Antibody swaps against a redox-active disulfide protein

The target is the redox-active disulfide protein from Methanobrevibacter.

Target sequence: MVYKVEVFTSPTCPHCPGAVRLVEKAKEELGDALDVTIYNTAEAEAMEIARKYHIMYVPTIIIDGEIKFQGAPSYDELMAELK

Starting antibody Fv, numbered sequentially along each chain: VH: QVQLPESGPRLVKPSETLSLTCSVSGESITAGGNYWTWIRQHPGKGLEWIGNIYGKGTADYSPSLKTRLTISIDTSKNQFYLRLNSATAADTAVYYCAREIYDFLSPPKPHQGIDVWGQGTTVTVSS VL: DIVMTQSPLSLPVTPGEPASISCRSSQSLLNEYGINFLDWYLQKPGQSPQLLIYLASNRASGVPDRFSGSGSGTYFTLKISRVEAEDVGVYYCMQLYTDPMTFGQGTKVEIK

Folding the sequences together gives this model.
């Protein structure tokens, strides 16, 4: 049972490092149950993916192909979506 | 035009809870990318960020206040709130609510920073 | 917490002359993409603060071009090329590199 977690960030986003740290903490706790990918819209490929998901704001956390958070959640809120 | 009037009691007794309301008009409080923010200004001192709440109820708090602080949201009233327990004289300040926004797709220019502020409300903690 | 230190704390000015305010941070505000997470705010007398400069050098909407920001890493400067009477107030720098966001002490600009 593996959750696919995608985090979208941008170079100018002050709350994005915090969201990345929360997801990395979740990865440390849950191990191989999470497949984590971090996208930065400074890269053209990441921007294209963001547009396909209709992402307007960062940070955005997608779990199993669905937008779950627009903004940085609390750790408890993130973990609730992962079990 | 987004407007953020603050309201609540102007005098709070020591050890009581300081409670403030920010009423958001001109946009939905659940609009994506908005962090609804409390900032205070102490007499003769500068500005202090207290914390914020993202429109789904995710709150982040200043570490110095975290143990006494609750920020919450009521989407049906388009309001967000500050509760600061166990008030002391050190909590005397002007309290501002504000909009903190960060996006990457804004058409002519990205929105960035704390760009809308309320008018501020003075809260005095005194016997 | 990142400590923000402004200089000077009081700045008397004559209209028409330039003004300069500096801000130092206790650690670098520069990220891996070359973005400096430093904003400037102006609080005019009797008013709420207003965003003046974001990310070190970008003027916020409606801010006159006599205001400019510069600097990188740990040292930042706000300049007013020709001070006008309406520019009086307290100027604050703020870092948003890491939580909690923290402000400088403020620089009071006033007509001498």
């Amino acid at each position: 049972m593996v959750y696919k977690v995608e985090v979208f960030t941008s170079p100018t986003c002050p709350h994005c490092p915090g969201a990345v740290r929360l997801v990395e903490k979740a990865k440390e706790e849950l191990g191989d149950a999470l497949d984590v990918t971090i996208y930065n819209t400074a890269e053209a490929e990441a921007m294209e993916i963001a547009r396909k998901y209709h992402i307007m704001y960062v940070p955005t956390i997608i779990i199993d192909g669905e937008i779950k958070f627009q903004g940085a959640p609390s750790y408890d809120e993130l973990m609730a979506e992962l079990k | 035009q987004v407007q953020l009037p603050e309201s609540g009691p102007r005098l709070v007794k020591p050890s009581e809870t300081l409670s403030l309301t920010c009423s958001v008009s001109g946009e939905s409080i659940t609009a994506g990318g908005n962090y609804w923010t409390w900032i205070r200004q102490h007499p003769g001192k500068g500005l202090e960020w207290i914390g914020n709440i993202y429109g789904k109820g995710t709150a982040d708090y200043s570490p110095s206040l975290k143990t006494r602080l609750t920020i919450s949201i009521d989407t049906s009233k388009n309001q967000f709130y500050l509760r600061l327990n166990s008030a002391t004289a050190a909590d005397t300040a002007v309290y501002y609510c504000a909009r903190e926004i960060y996006d990457f797709l804004s058409p002519p220019k990205p929105h960035q920073g704390i760009d809308v502020w309320g008018q501020g409300t003075t809260v005095t903690v005194s016997s | 917490d990142i400590v923000m230190t402004q200089s000077p704390l009081s700045l008397p000015v004559t209209p028409g002359e330039p003004a300069s305010i500096s801000c130092r941070s206790s650690q670098s505000l520069l990220n891996e993409y070359g973005i400096n997470f430093l904003d400037w705010y102006l609080q005019k007398p009797g008013q709420s603060p207003q965003l003046l400069i974001y990310l070190a050098s970008n003027r916020a909407s409606g801010v006159p071009d006599r205001f400019s920001g510069s600097g990188s890493g740990t040292y930042f400067t706000l300049k007013i090329s020709r001070v006008e009477a309406e520019d009086v107030g307290v100027y604050y720098c703020m870092q948003l590199y890491t939580d909690p966001m923290t402000f400088g002490q403020g620089t009071k600009v006033e007509i001498k």

All structures and binding effects described here are predicted by computer, not measured in a laboratory.

What does heavy-chain G55P do to the starting design? Predicted affinity stays about level, and the swap is dropped. Neither glycine nor proline makes lasting contact with the target from this CDR-H2 position.

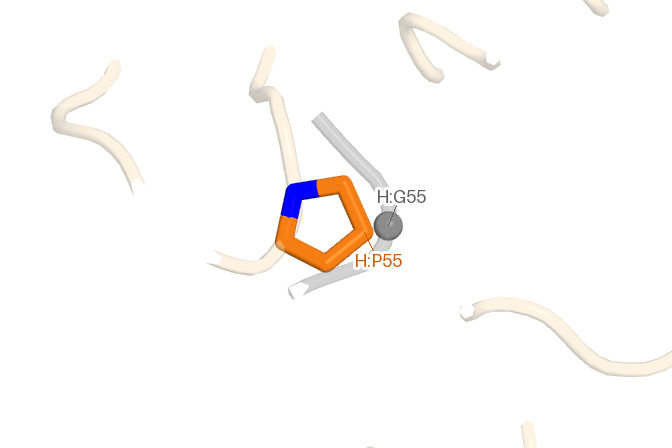
Heavy-chain G55P, old side chain gray and new orange; target residues, blue in close-ups, are too distant to appear here. In every panel, a dashed line is a polar contact in that particular model; the text goes by what most predictions agree on, which may be fewer bonds.

How does heavy-chain P110A in CDR-H3 fare? Predicted affinity rises, making this the best design so far. Neither residue engages the target, so the effect is probably indirect, perhaps through a freer loop. Heavy-chain P107 and Q112 now reach target T12, while heavy-chain L105 leaves target M56.

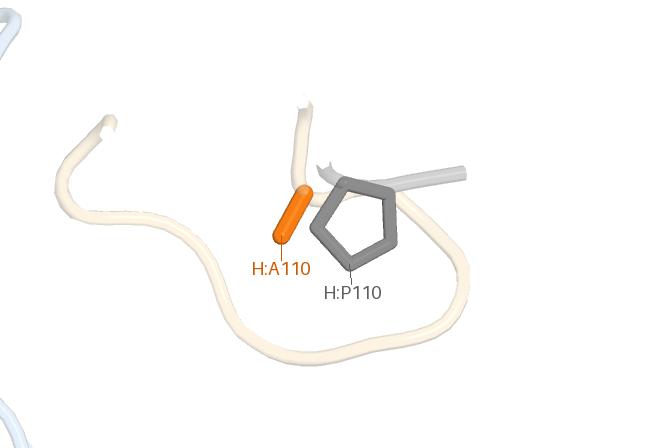
Heavy-chain P110A, with no target residue near enough to draw.

What about heavy-chain Y35N with Y102M? The mutant outperforms in silico, and both swaps stay. The antibody shifts: N35 only grazes target H15 and loses tyrosine's hydrogen bond to the target A72 backbone, while position 102 trades packing on target P14 and H15 for Y57, V58 and P59. Neither swap can be credited alone.

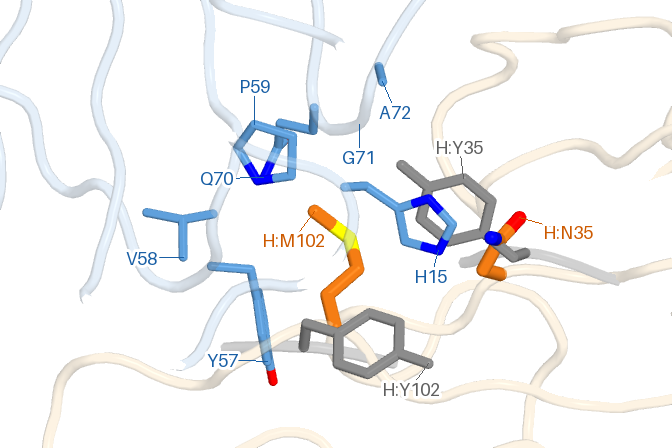
Heavy-chain Y35N and Y102M near target H15, Y57, V58, P59 and A72.

What happens with heavy-chain M102Y and K109F? Predicted affinity falls sharply, so both are discarded. M102 lay against target Y57, V58 and P59, and K109 had no stable partner. The mutant cannot be placed reliably, so its contacts offer no explanation.

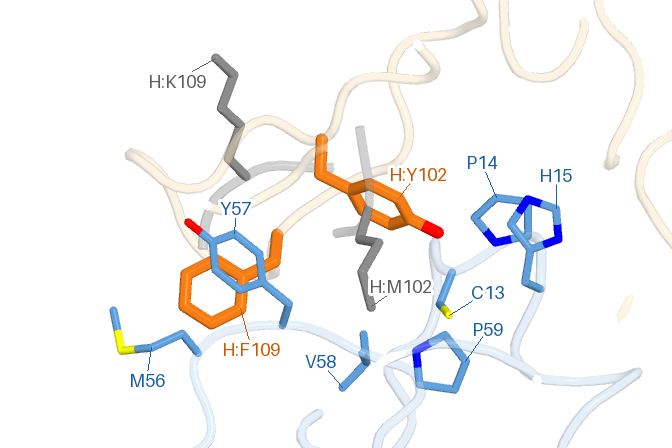
Heavy-chain M102Y and K109F laid onto the earlier pose, near target P14, H15 and Y57.

How do heavy-chain A59Y and M102Y perform with light-chain D99T? They come out far behind in the prediction and are dropped. Heavy-chain 59 loses its backbone hydrogen bond to target E77, and heavy-chain 102 returns to target P14 and H15. Light-chain 99 skims target H15 either way. No single cause is isolated.

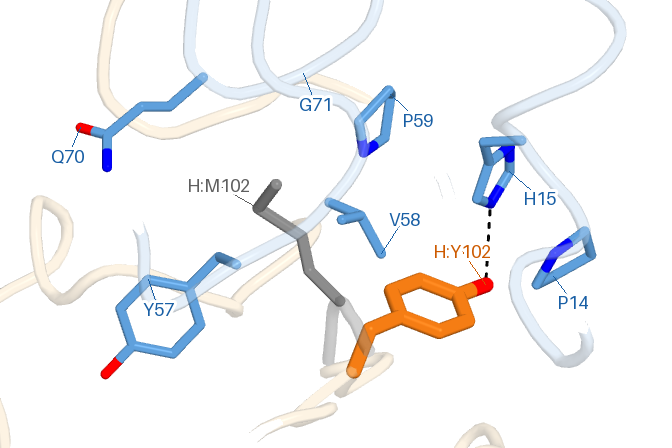
Heavy-chain M102Y among target P14, H15, Y57, V58 and P59.

And heavy-chain K109F alone? It is predicted to diminish binding and is not kept. The once idle position now packs against target M47 and bonds through its backbone to target S10, but the antibody moves and heavy-chain D103 loses hydrogen bonds to target S10 and T12. That trade may explain the decline.

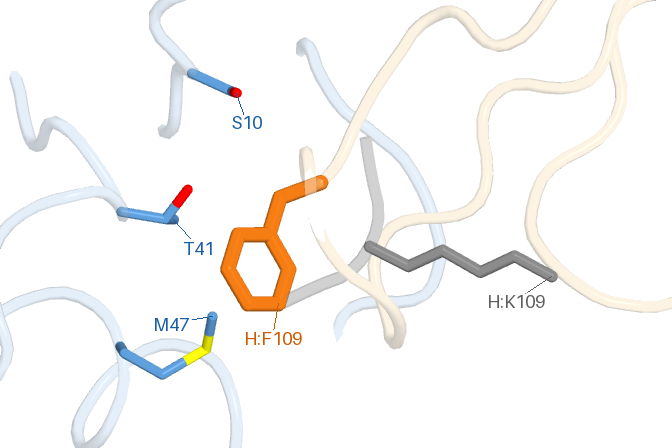
Heavy-chain K109F near target S10, T41 and M47, with the old binder laid onto the new pose.

What follows from heavy-chain Y54F and P107Y plus light-chain M101F? Predicted affinity increases, and all three carry forward. In a shifted pose, heavy-chain F54 keeps target G71 and adds H15, Y57, P59 and Q70. Heavy-chain Y107 reaches target P11, T12 and A42, where proline had no hold, and light-chain F101 adds target P14 to H15. Broader aromatic packing plausibly helps, though the swaps are not separated.

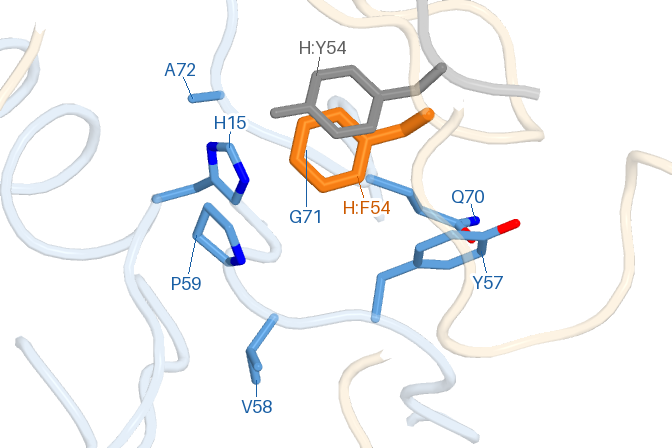
Heavy-chain Y54F beside target H15, Y57, P59, Q70 and G71.

Where do heavy-chain K56S and M102Y lead? This mutant comes out ahead in the prediction and becomes the best design so far. S56 keeps lysine's contacts with target Y57 and Q70 and adds a hydrogen bond to the Q70 backbone. Y102 covers target T12, C13 and P14 as methionine did, reaches V58, and hydrogen-bonds to S10 and T12. Earlier mutants carrying M102Y fared badly, so tyrosine's value seems to depend on the pose and the accompanying swaps.

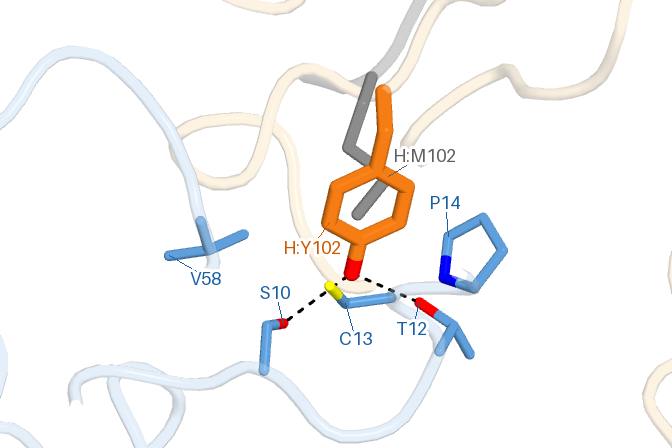
Heavy-chain M102Y with target S10, T12, C13, P14 and V58.

What do heavy-chain G55F and light-chain F37W bring? Predicted affinity decreases steeply, and neither stays. Heavy-chain F55 presses on target Y57 and Q70, where glycine only brushed Y57, but the backbones of heavy-chain T30 and G33 lose their bonds to the target. Light-chain W37 keeps target T12 through P14 but loses P17. Added bulk may disturb the fit.

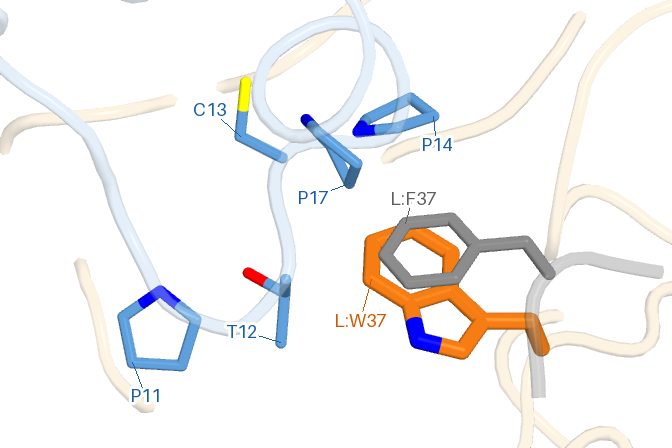
Light-chain F37W near target T12, C13, P14 and P17.

How does heavy-chain Y102I pair with light-chain L55E? The pair underperforms badly in silico and is dropped. Isoleucine touches only target H15, giving up tyrosine's packing and its hydrogen bonds to target S10 and T12. Charged glutamate hardly meets target T12, against which leucine rested. Either loss could matter.

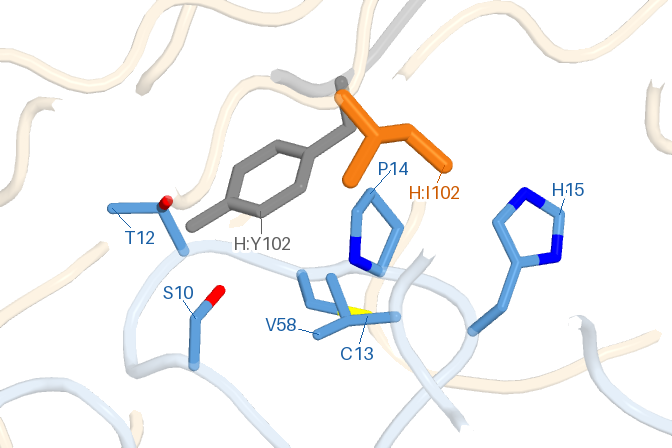
Heavy-chain Y102I near target S10, T12, P14 and H15.

What does heavy-chain K109F do in the present design? Predicted affinity is essentially unchanged, and lysine stays. Neither residue settles against the target here, so this swap's earlier contacts and penalty appear specific to that design.

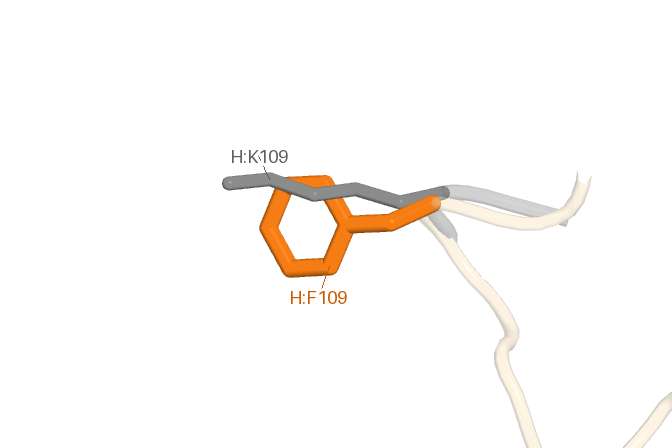
Heavy-chain K109F, with no target residue within drawing range.

What comes of heavy-chain Y107Q with Q112L? They are predicted to diminish binding greatly and are discarded. Q107 exchanges ring packing on target P11 and A42 for a hydrogen bond to the target T41 backbone. L112 lacks the amide to replace glutamine's bond to the target T12 backbone, and heavy-chain Y102 also loses its bond to that threonine.

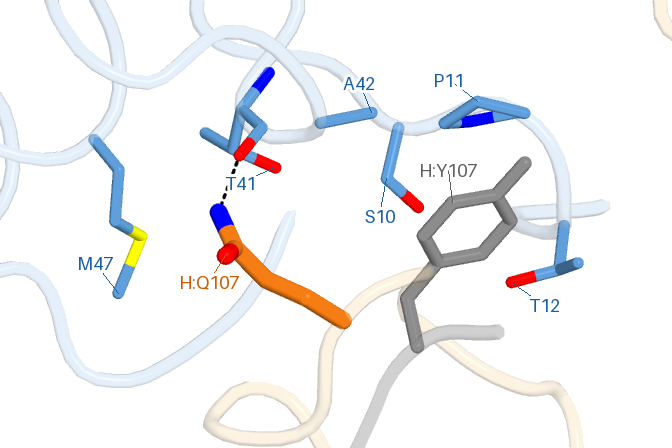
Heavy-chain Y107Q near target P11, T41 and A42.

What is the effect of heavy-chain P108R? Predicted affinity falls a long way, so proline remains. Neither residue holds the target directly, yet heavy-chain Y102 loses its bonds to target S10 and T12. This particular proline may keep CDR-H3 in a useful shape.

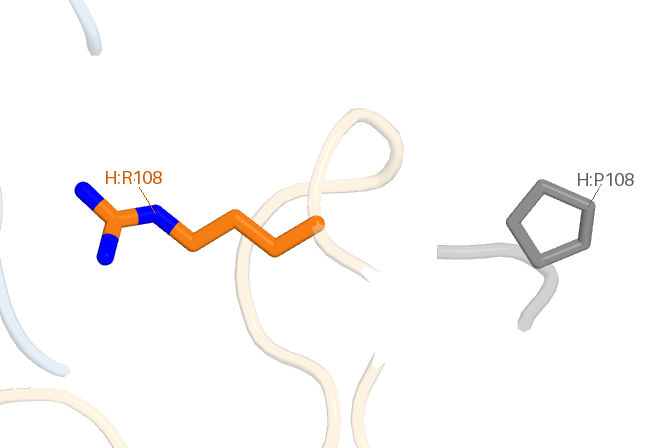
Heavy-chain P108R, with the old binder laid onto the new pose and no target residue close enough to show.

How about heavy-chain D60S? The prediction is roughly a tie, and the swap is left out. Aspartate skirts target A72, P73 and S74, and serine only A72, suggesting that this edge position contributes little.

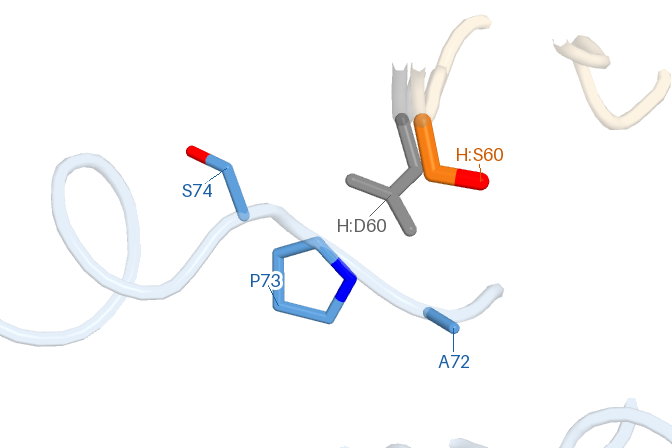
Heavy-chain D60S beside target A72, P73 and S74.

What happens with light-chain Y97W in CDR-L3? It is predicted to boost binding and is kept. Its backbone still bonds to target R21, and the larger ring now lies against target P17. That nonpolar contact apparently outweighs a lost backbone bond between heavy-chain G33 and target M56.

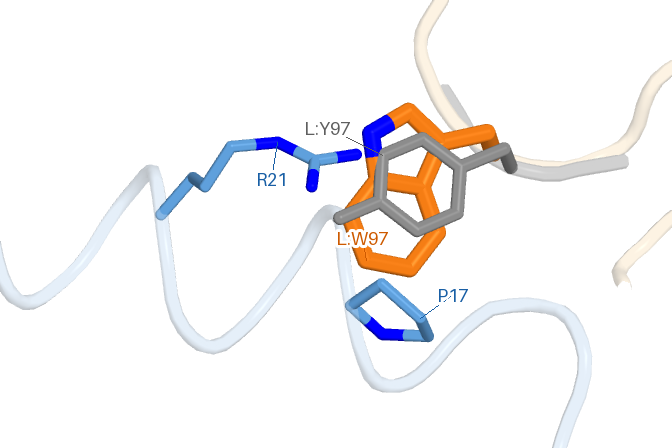
Light-chain Y97W with target P17 and R21.

How do heavy-chain A31L and G55N fare together? Predicted affinity decreases, and both are dropped. Alanine and glycine each grazed target Y57; now L31 loses touch, while N55 packs against it and forms a hydrogen bond. The backbones of heavy-chain T30 and S56 lose their bonds to that same tyrosine, possibly a poor exchange.

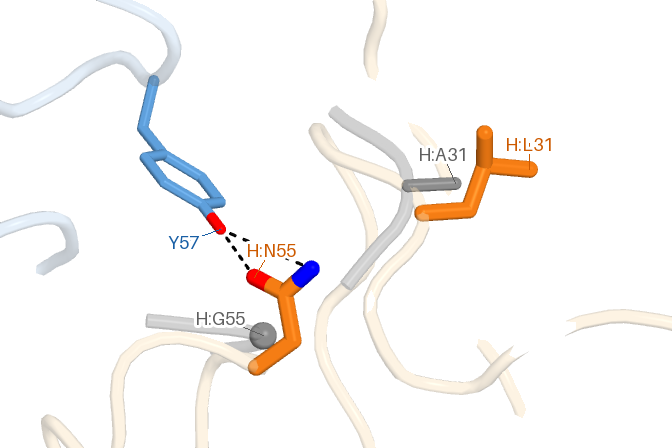
Heavy-chain A31L and G55N around target Y57.

What about heavy-chain Y102Q, L105W and Y107M? The mutant comes out far behind in the prediction and is set aside. Q102 bonds to the target V58 backbone but abandons target S10 and T12 through P14, and M107 lets go of target P11 and A42. W105 keeps target M47 and adds R51 and the I55 backbone, seemingly too little to compensate.

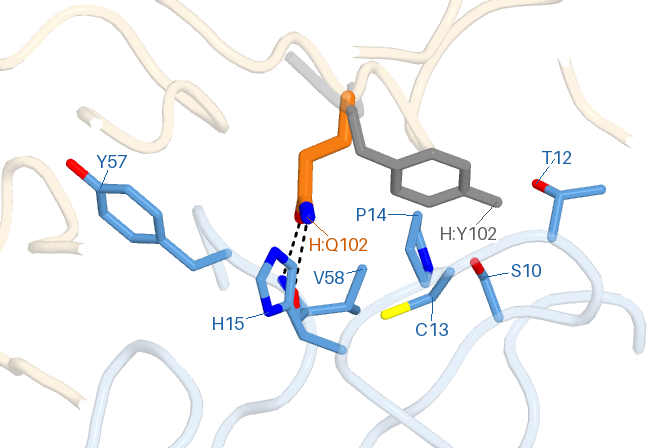
Heavy-chain Y102Q near target S10, T12, P14 and V58.

What does heavy-chain N35Y in CDR-H1 do? It underperforms in silico, so asparagine stays. Tyrosine packs against target H15 and bonds to the target A72 backbone, but asparagine's hydrogen bond to H15 disappears, and heavy-chain F54 loses both target residues. The two antibody rings may compete for space.

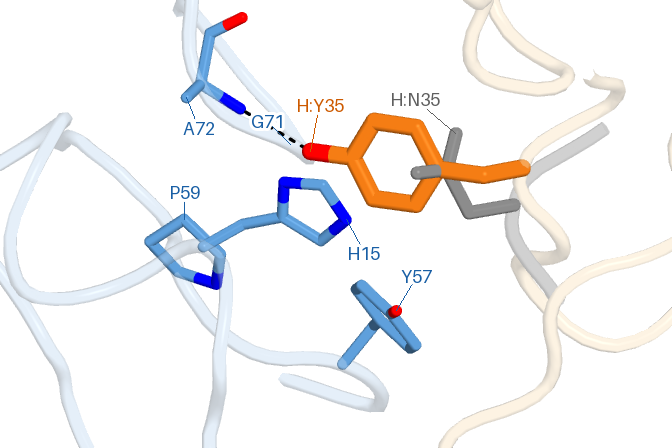
Heavy-chain N35Y near target H15, Y57 and A72.

The best design overall carries heavy-chain Y35N, Y54F, K56S, P107Y and P110A with light-chain Y97W and M101F. Its predicted affinity is far above that of the start, and its interface is modelled with confidence.

Final sequence: VH: QVQLPESGPRLVKPSETLSLTCSVSGESITAGGNNWTWIRQHPGKGLEWIGNIFGSGTADYSPSLKTRLTISIDTSKNQFYLRLNSATAADTAVYYCAREIYDFLSYPKAHQGIDVWGQGTTVTVSS VL: DIVMTQSPLSLPVTPGEPASISCRSSQSLLNEYGINFLDWYLQKPGQSPQLLIYLASNRASGVPDRFSGSGSGTYFTLKISRVEAEDVGVYYCMQLWTDPFTFGQGTKVEIK

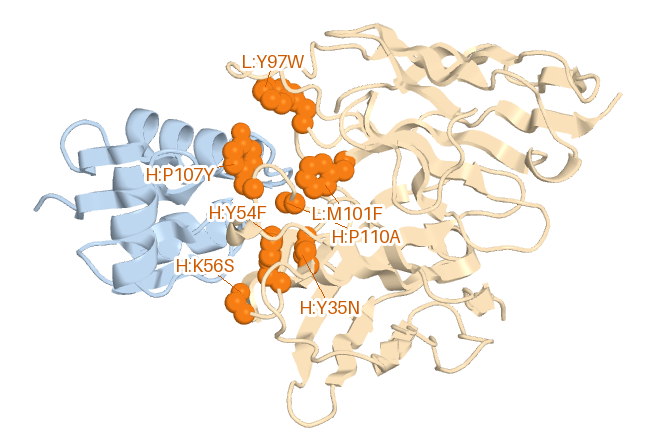
The final complex, target pale blue and binder pale orange, with side chains that differ from the start as orange spheres.

The predictions favor a binder that surrounds the target loop from S10 to P14 with aromatic rings and hydrogen bonds. In the final pose, that means tyrosines at heavy-chain 102 and 107 and glutamine at 112, supported by light-chain N31, Y33 and F37. Target H15 suits polar heavy-chain N35 and E100 alongside phenylalanines at heavy-chain 54 and light-chain 101. Heavy-chain F104 covers the largely nonpolar patch at target M47 and I55 to V58, small polar heavy-chain S56 and T58 bond to the target Q70 backbone, and a large ring at light-chain 97 reaches target P17.

They also favor keeping heavy-chain P108 and leaving G55 alone. Avoid crowding heavy-chain F54 with a ring at 35, replacing heavy-chain Y102 or Y107 in this pose, or gaining a local contact at the cost of hydrogen bonds to target S10, T12 and Y57.